The binder covers a patch of helices and loops on a mismatch-specific DNA glycosylase from Micrococcales, where several arginines lie alongside small, nonpolar residues. It meets this surface with four strands and a loop. All structures and outcomes here are a model's computed view of the interface, and none is a laboratory measurement.

The target sequence is: MLPDLLAPGLRAVFCGTAPGLASAARGHYYAGPGNRFWPFLHEAGIVPEPLGPEDDSRVLAHGIGLTDLVKTLAQSHDRGLPYDVPALAAKVAAHRPAWIAFTSKEAGMQAARWLGRPRPGLGEQGWTFEGARVFVLPSPSGRNQGRAAYDGRATRLAWWSELGRLLG

The starting binder is: MLKFYKLEKIPEAMYFIFKDGDYELIIEGLKVGPNEIEVGYIYFDIEIHDEKLKKRAIKRAKKLLKKLVKKFGIKLN

Each variant carries two replacements in the binder and is compared with the parent sequence, meaning the best design up to that point.

Does changing Tyr41 to Ser and Ile46 to Glu reduce predicted binding? No, it holds about level. On the fourth strand, Ser41 stays against the target's Arg143 and adds a hydrogen bond to it. In the following loop, Glu46 keeps the backbone hydrogen bond to the target's Gln145 and gains a salt bridge with Arg36. However, the binder's Glu28 loses its salt bridge with Arg143, and its Tyr43 loses a hydrogen bond to the target's Pro33 backbone. Gains and losses may cancel, and the parent sequence stays.

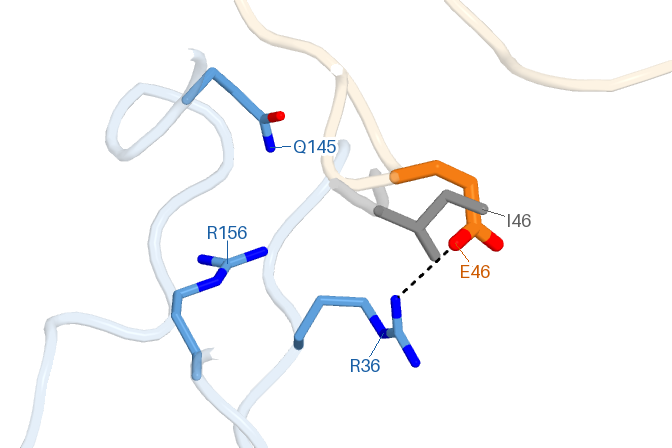
Ile46 to Glu is shown near the target's Arg36, Gln145 and Arg156, with the old side chain gray, the new one orange and target residues blue. Throughout, dashed lines are the polar contacts of just the one model drawn; some don't hold up in repeat predictions, and the text doesn't count them.

Does changing Glu12 to Met and Glu47 to Thr reduce the binder's expected affinity? Yes, it seems to decrease, and the model cannot place the variant reliably. Glu12, in a loop, only grazes the target's Leu21. Glu47, in the loop after the fourth strand, rests against the target's Tyr150, Thr155 and Arg156, making both a salt bridge with Arg156 and a hydrogen bond to its backbone. Short, neutral threonine cannot form that salt bridge, making it the likelier cause.

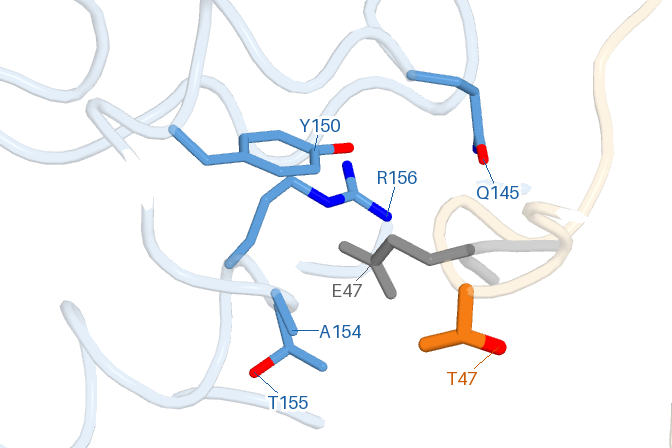
Glu47 to Thr is overlaid on the parent's pose near the target's Tyr150, Thr155 and Arg156.

True or false: changing Tyr43 to Trp and Glu47 to Leu makes a weaker predicted binder. True, much weaker, with no dependable binding position. Tyr43, on the fourth strand, hydrogen bonds to the target's Pro33 backbone and lies against Gly142 and Arg143. Tryptophan is bulkier and lacks the hydroxyl, while leucine offers the target's Arg156 neither charge nor a hydrogen bond. Either could be responsible.

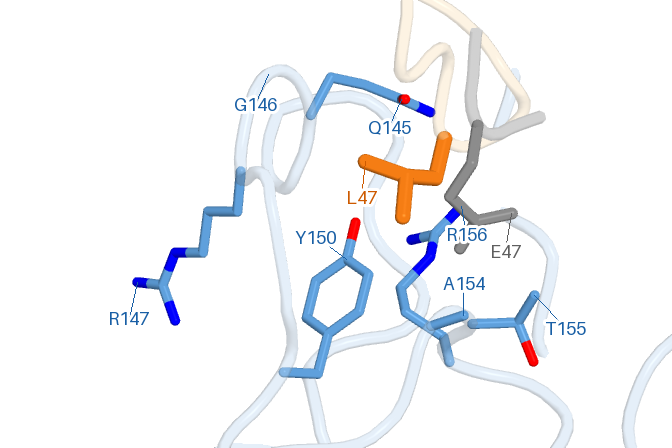
Glu47 to Leu is shown with the target's Tyr150, Thr155 and Arg156.

Does changing Asp45 to Tyr and Glu47 to Val reduce modelled binding? Yes, sharply, and the variant's placement is uncertain. The loop residue Asp45 sits against the target's Gly34 and bonds through its backbone to Arg156. Together, the replacements strip two negative charges from a loop facing that arginine, and tyrosine may also be too large for the space.

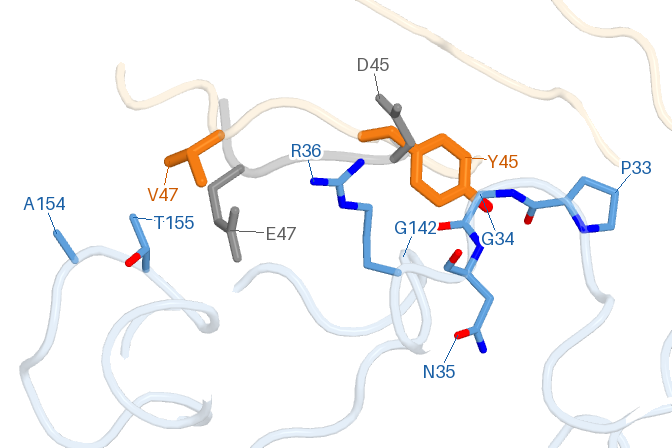
Asp45 to Tyr and Glu47 to Val are overlaid on the parent's pose near the target's Gly34, Arg36 and Thr155.

Does changing Ile17 to Leu and Phe44 to Ser lower predicted affinity? Yes, it seems to fall. Ile17, on the second strand, touches the target's Pro33, whereas leucine finds no lasting contact. Ser44 preserves the backbone hydrogen bond to the target's Gln145. A few contacts appear elsewhere, but the binder's Tyr43 lets go of Pro33 and Arg143, and its Asp45 leaves Gly34. The fit around the proline may be sensitive to side-chain shape.

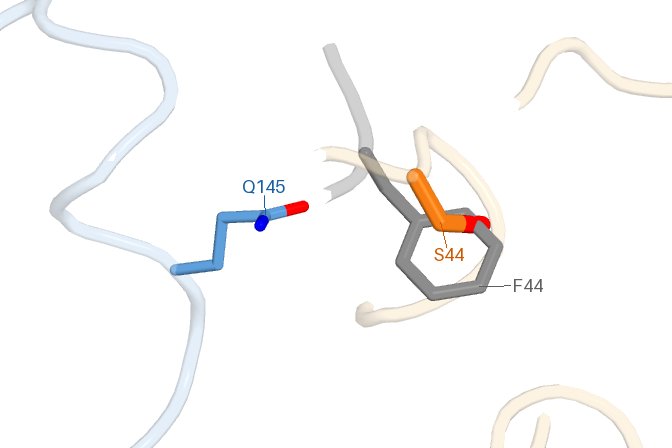
Phe44 to Ser is shown beside the target's Gln145.

True or false: changing Ile26 to Leu and Glu47 to Gln is expected to weaken the binder. True, it becomes far weaker and has no trustworthy pose. Ile26, on the third strand, also leans on the target's Pro33. Glutamine keeps glutamate's size and can hydrogen bond, so the result suggests that charge matters opposite the target's Arg156, although leucine's different branching could contribute.

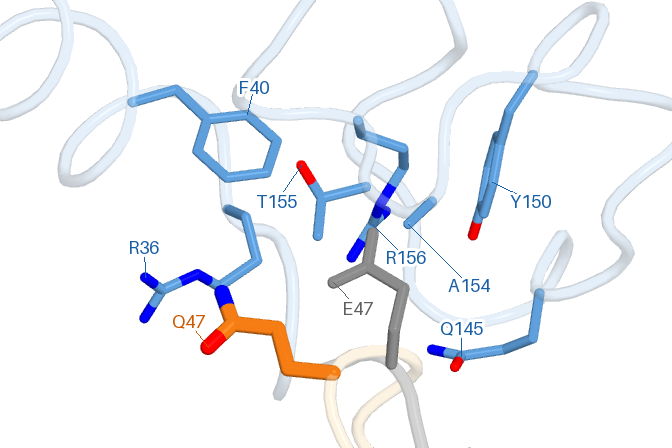
Glu47 to Gln is overlaid on the parent's pose near the target's Tyr150, Thr155 and Arg156.

Does changing Glu8 to Arg and Pro11 to Ser reduce computed binding? Yes, greatly, leaving the binding position unresolved. Glu8, on the first strand, forms a salt bridge with the target's Arg26, and reversing its charge would turn attraction into repulsion. Pro11 only brushes the target's Ala25, but its rigid ring may help shape the binder's loop.

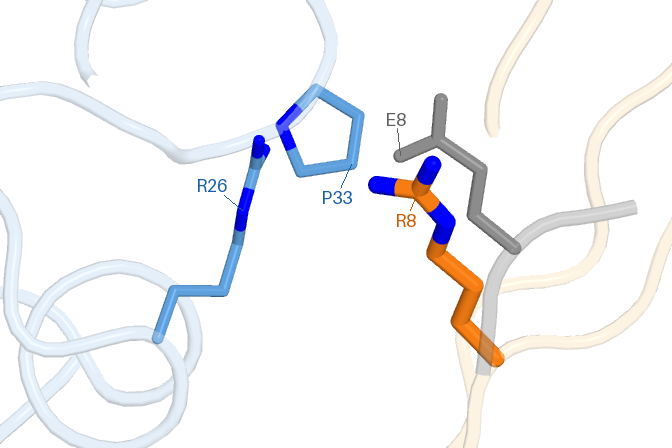
Glu8 to Arg is shown with the target's Arg26 and Pro33.

Does changing Glu8 to Trp and Glu47 to Tyr reduce expected affinity? Yes, it seems to drop steeply, and no convincing complex emerges. The parent's salt bridges to the target's Arg26 and Arg156 both become impossible. Aromatic rings can stack against arginine, but apparently do not make up for the charges here.

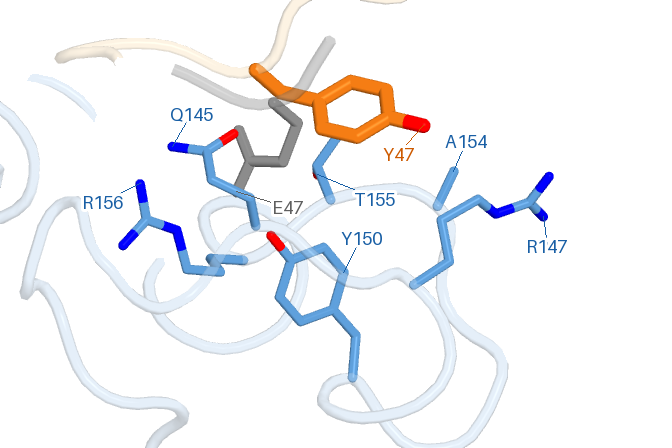
Glu47 to Tyr is shown with the target's Arg147, Tyr150 and Arg156.

True or false: changing Glu47 to Ser and Ala57 to Tyr gives a weaker predicted binder. True, much weaker, and the model is unsure where it sits. Serine is too short and uncharged to reproduce glutamate's hold on the target's Arg156. Ala57 lies in the binder's helix without touching the target consistently, though a large ring there could disturb the fold.

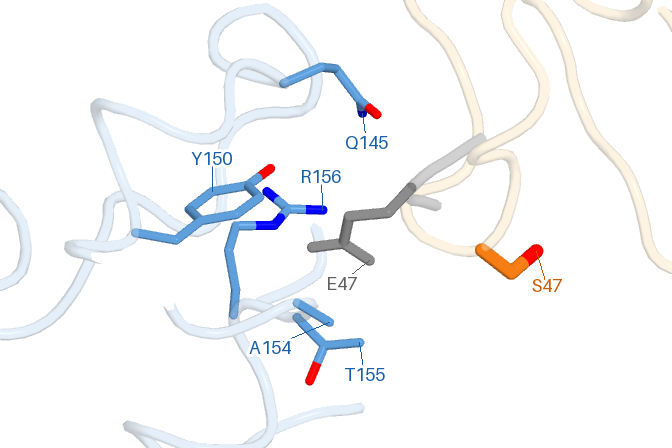
Glu47 to Ser is overlaid on the parent's pose near the target's Tyr150, Thr155 and Arg156.

Does changing Tyr41 to Asp and His49 to Asp reduce predicted binding? No, it increases it. Where tyrosine simply rested against the target's Arg143, Asp41 forms a salt bridge. In the loop, Asp49 trades histidine's hydrogen bond to the target's Ala154 backbone for a salt bridge with Arg147. Both plausibly help by complementing the positive surface, and this variant becomes the parent sequence.

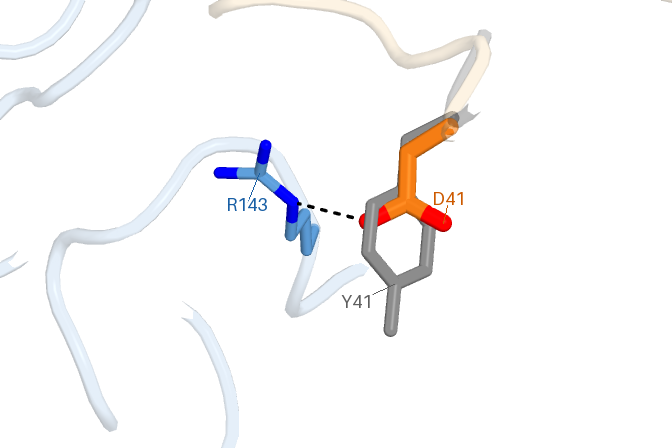
Tyr41 to Asp is shown beside the target's Arg143.

Does changing Gly40 to Lys and Glu47 to Asp lower modelled affinity? No, it seems to increase. Asp47 keeps the charge and all of glutamate's contacts, and adds a hydrogen bond to the target's Tyr150, suggesting that the shorter acid fits well. Lys40, on the fourth strand, brings a positive charge near the target's Arg79, where glycine had no regular contact. That looks unhelpful, but the effects cannot be separated, and both replacements enter the parent sequence.

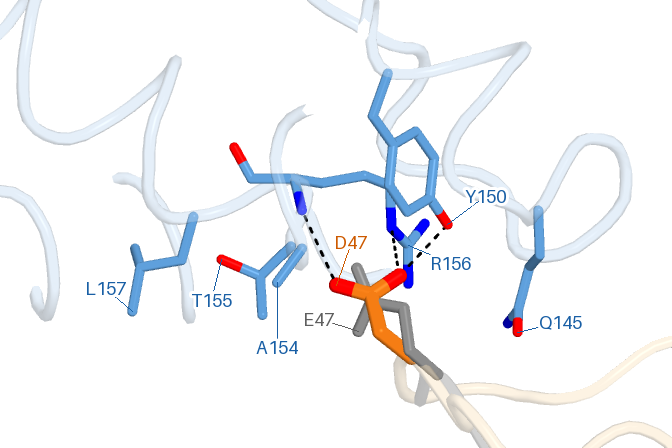
Glu47 to Asp is shown with the target's Tyr150, Thr155 and Arg156.

True or false: changing Asp45 to Asn and Asp49 to Asn weakens the binder in the predictions. True, it becomes weaker. Asn45 still touches the target's Gly34 but loses the backbone bond to Arg156, and Asn49 loses the salt bridge with Arg147. The binder's Asp47 also packs less against the target's Thr155 and Arg156. Since asparagine nearly matches aspartate in shape, the loop's negative charge probably matters.

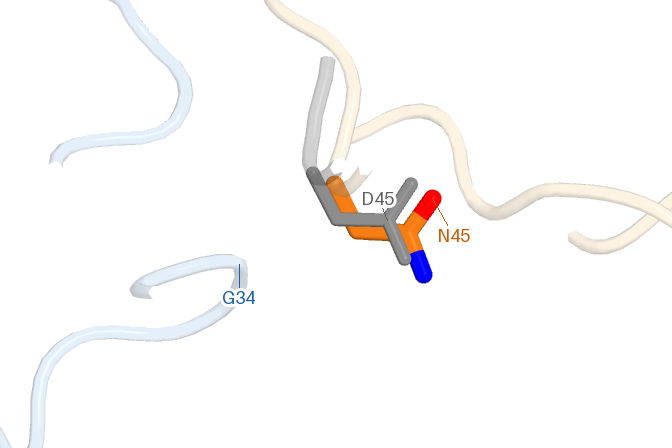
Asp45 to Asn is shown beside the target's Gly34.

Does changing Lys40 to Gln and Tyr43 to Gln reduce expected binding? Yes, it declines, even though Gln40 removes the like charge near the target's Arg79. Gln43 stays against the target's Gly142 and Arg143, but exchanges tyrosine's hydrogen bonds to Pro33 and Arg143 for bonds to Ser141 and the Gly142 backbone. The binder's Asp45 also loses its contacts. Tyrosine's reach across to Pro33 may help seat this region.

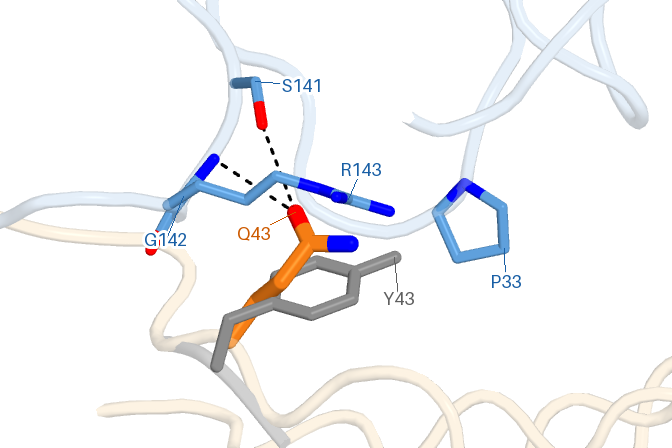
Tyr43 to Gln is shown with the target's Pro33, Ser141, Gly142 and Arg143.

Does changing Tyr15 to Leu and Glu28 to Lys reduce predicted affinity? Yes, it seems to fall a long way, and the pose becomes unreliable. In the parent sequence, Tyr15 on the second strand covers the target's Ala22 and Pro33, while Glu28 on the third hydrogen bonds to Ser76 and pairs with Arg143. Leucine offers less surface, and lysine would be expected to repel the arginine.

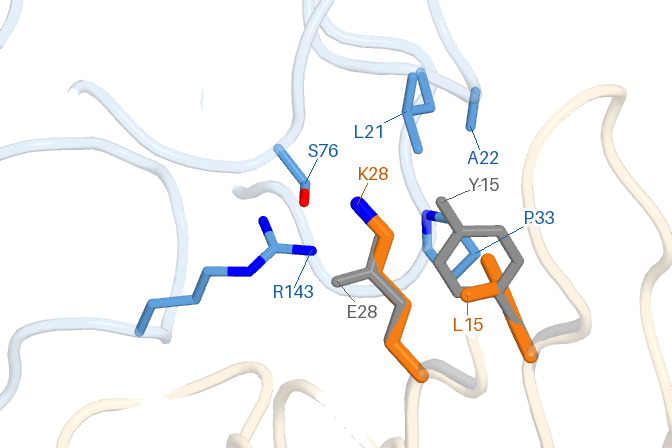
Glu28 to Lys and Tyr15 to Leu are overlaid on the parent's pose near the target's Ala22, Pro33, Ser76 and Arg143.

True or false: changing Glu24 to His and Ile46 to Asn makes a weaker modelled binder. False, it becomes stronger. Glu24, on the third strand, hardly reaches the target's Gly34, and histidine makes no persistent contact. Asn46 keeps the backbone bond to the target's Gln145. The binder's Lys40 is no longer close to the target's Arg79, which may help, but the contacts do not clearly explain the gain. Both replacements join the parent sequence.

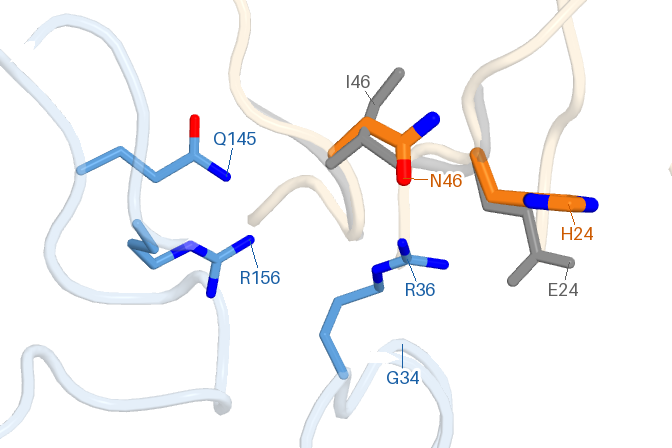
Ile46 to Asn and Glu24 to His are shown with the target's Gly34, Arg36, Gln145 and Arg156.

Does changing Tyr15 to Thr and Asn46 to Glu reduce computed binding? Yes, by a wide margin. Glu46 keeps the backbone bond to the target's Gln145 and adds a salt bridge with Arg36, while Thr15 still touches the target's Pro33 but no longer reaches Ala22. Glu46 was tolerated in an earlier variant, so losing the tyrosine ring is the likelier cause, though neither replacement is tested alone.

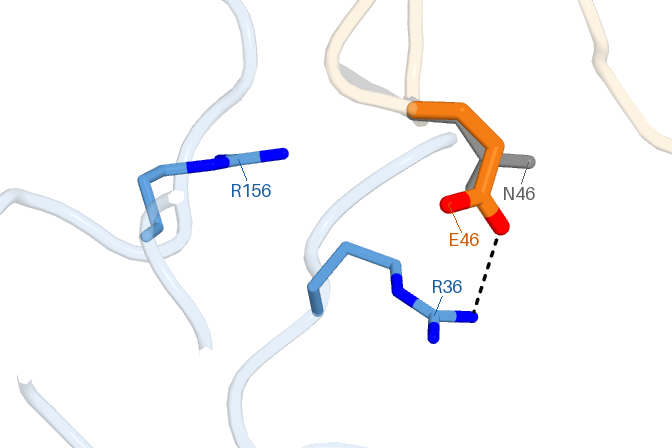
Asn46 to Glu is shown with the target's Arg36 and Arg156.

Does changing Ile17 to Val and Ile26 to Trp lower expected affinity? Yes, it seems to decrease greatly. The shorter Val17 loses the target's Pro33, while Trp26 touches Pro33 and Gly34 as isoleucine did. The binder's Tyr15 also loses the target's Ala22, and its Tyr43 loses the hydrogen bond to Arg143. Shrinking one side chain and enlarging its neighbor may distort the fit around the proline.

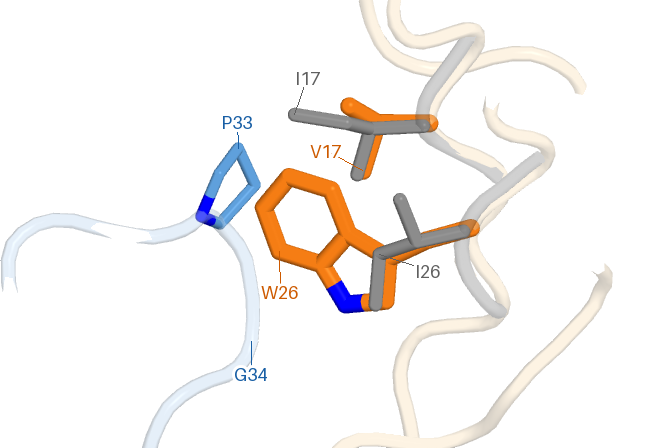
Ile26 to Trp and Ile17 to Val are shown with the target's Pro33 and Gly34.

The best design overall carries Glu24 to His, Gly40 to Lys, Tyr41 to Asp, Ile46 to Asn, Glu47 to Asp and His49 to Asp. It is predicted to bind far better than the starting binder, with a confidently modelled interface.

Its sequence is: MLKFYKLEKIPEAMYFIFKDGDYHLIIEGLKVGPNEIEVKDIYFDNDIDDEKLKKRAIKRAKKLLKKLVKKFGIKLN

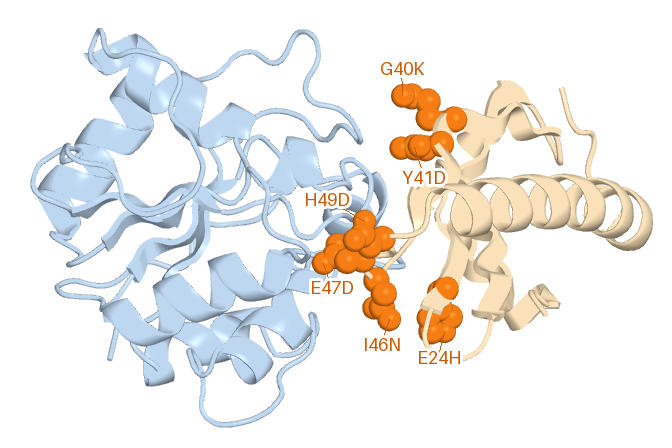
The final complex is shown with the target pale blue, the binder pale orange and side chains that differ from the start as orange spheres.

The predictions favor acidic binder residues facing the target's arginines: Glu8 opposite Arg26, Glu28 and Asp41 opposite Arg143, Asp47 opposite Arg156, and Asp49 opposite Arg147. The evidence is strongest at position 47, where every variant with an uncharged residue fares worse and aspartate appears in an improved design.

They also favor a closely fitted nonpolar surface, with the binder's Tyr15, Ile17 and Ile26 around the target's Pro33, and Ile10, which is never varied, against the target's Leu21, Ala22 and Ala25. The binder's Tyr43 links Pro33 to Arg143, and its Asp45 is best kept beside Gly34. Positions 44 and 46 hold the target's Gln145 through their backbones, a bond that survives every side chain tried there.

Because replacements come in pairs, individual credit remains an inference. The predictions nevertheless argue against neutralizing or reversing the interface acids, shrinking Tyr15, replacing Tyr43, or reshaping the isoleucines around the target's Pro33, even when the same variant gains a contact elsewhere.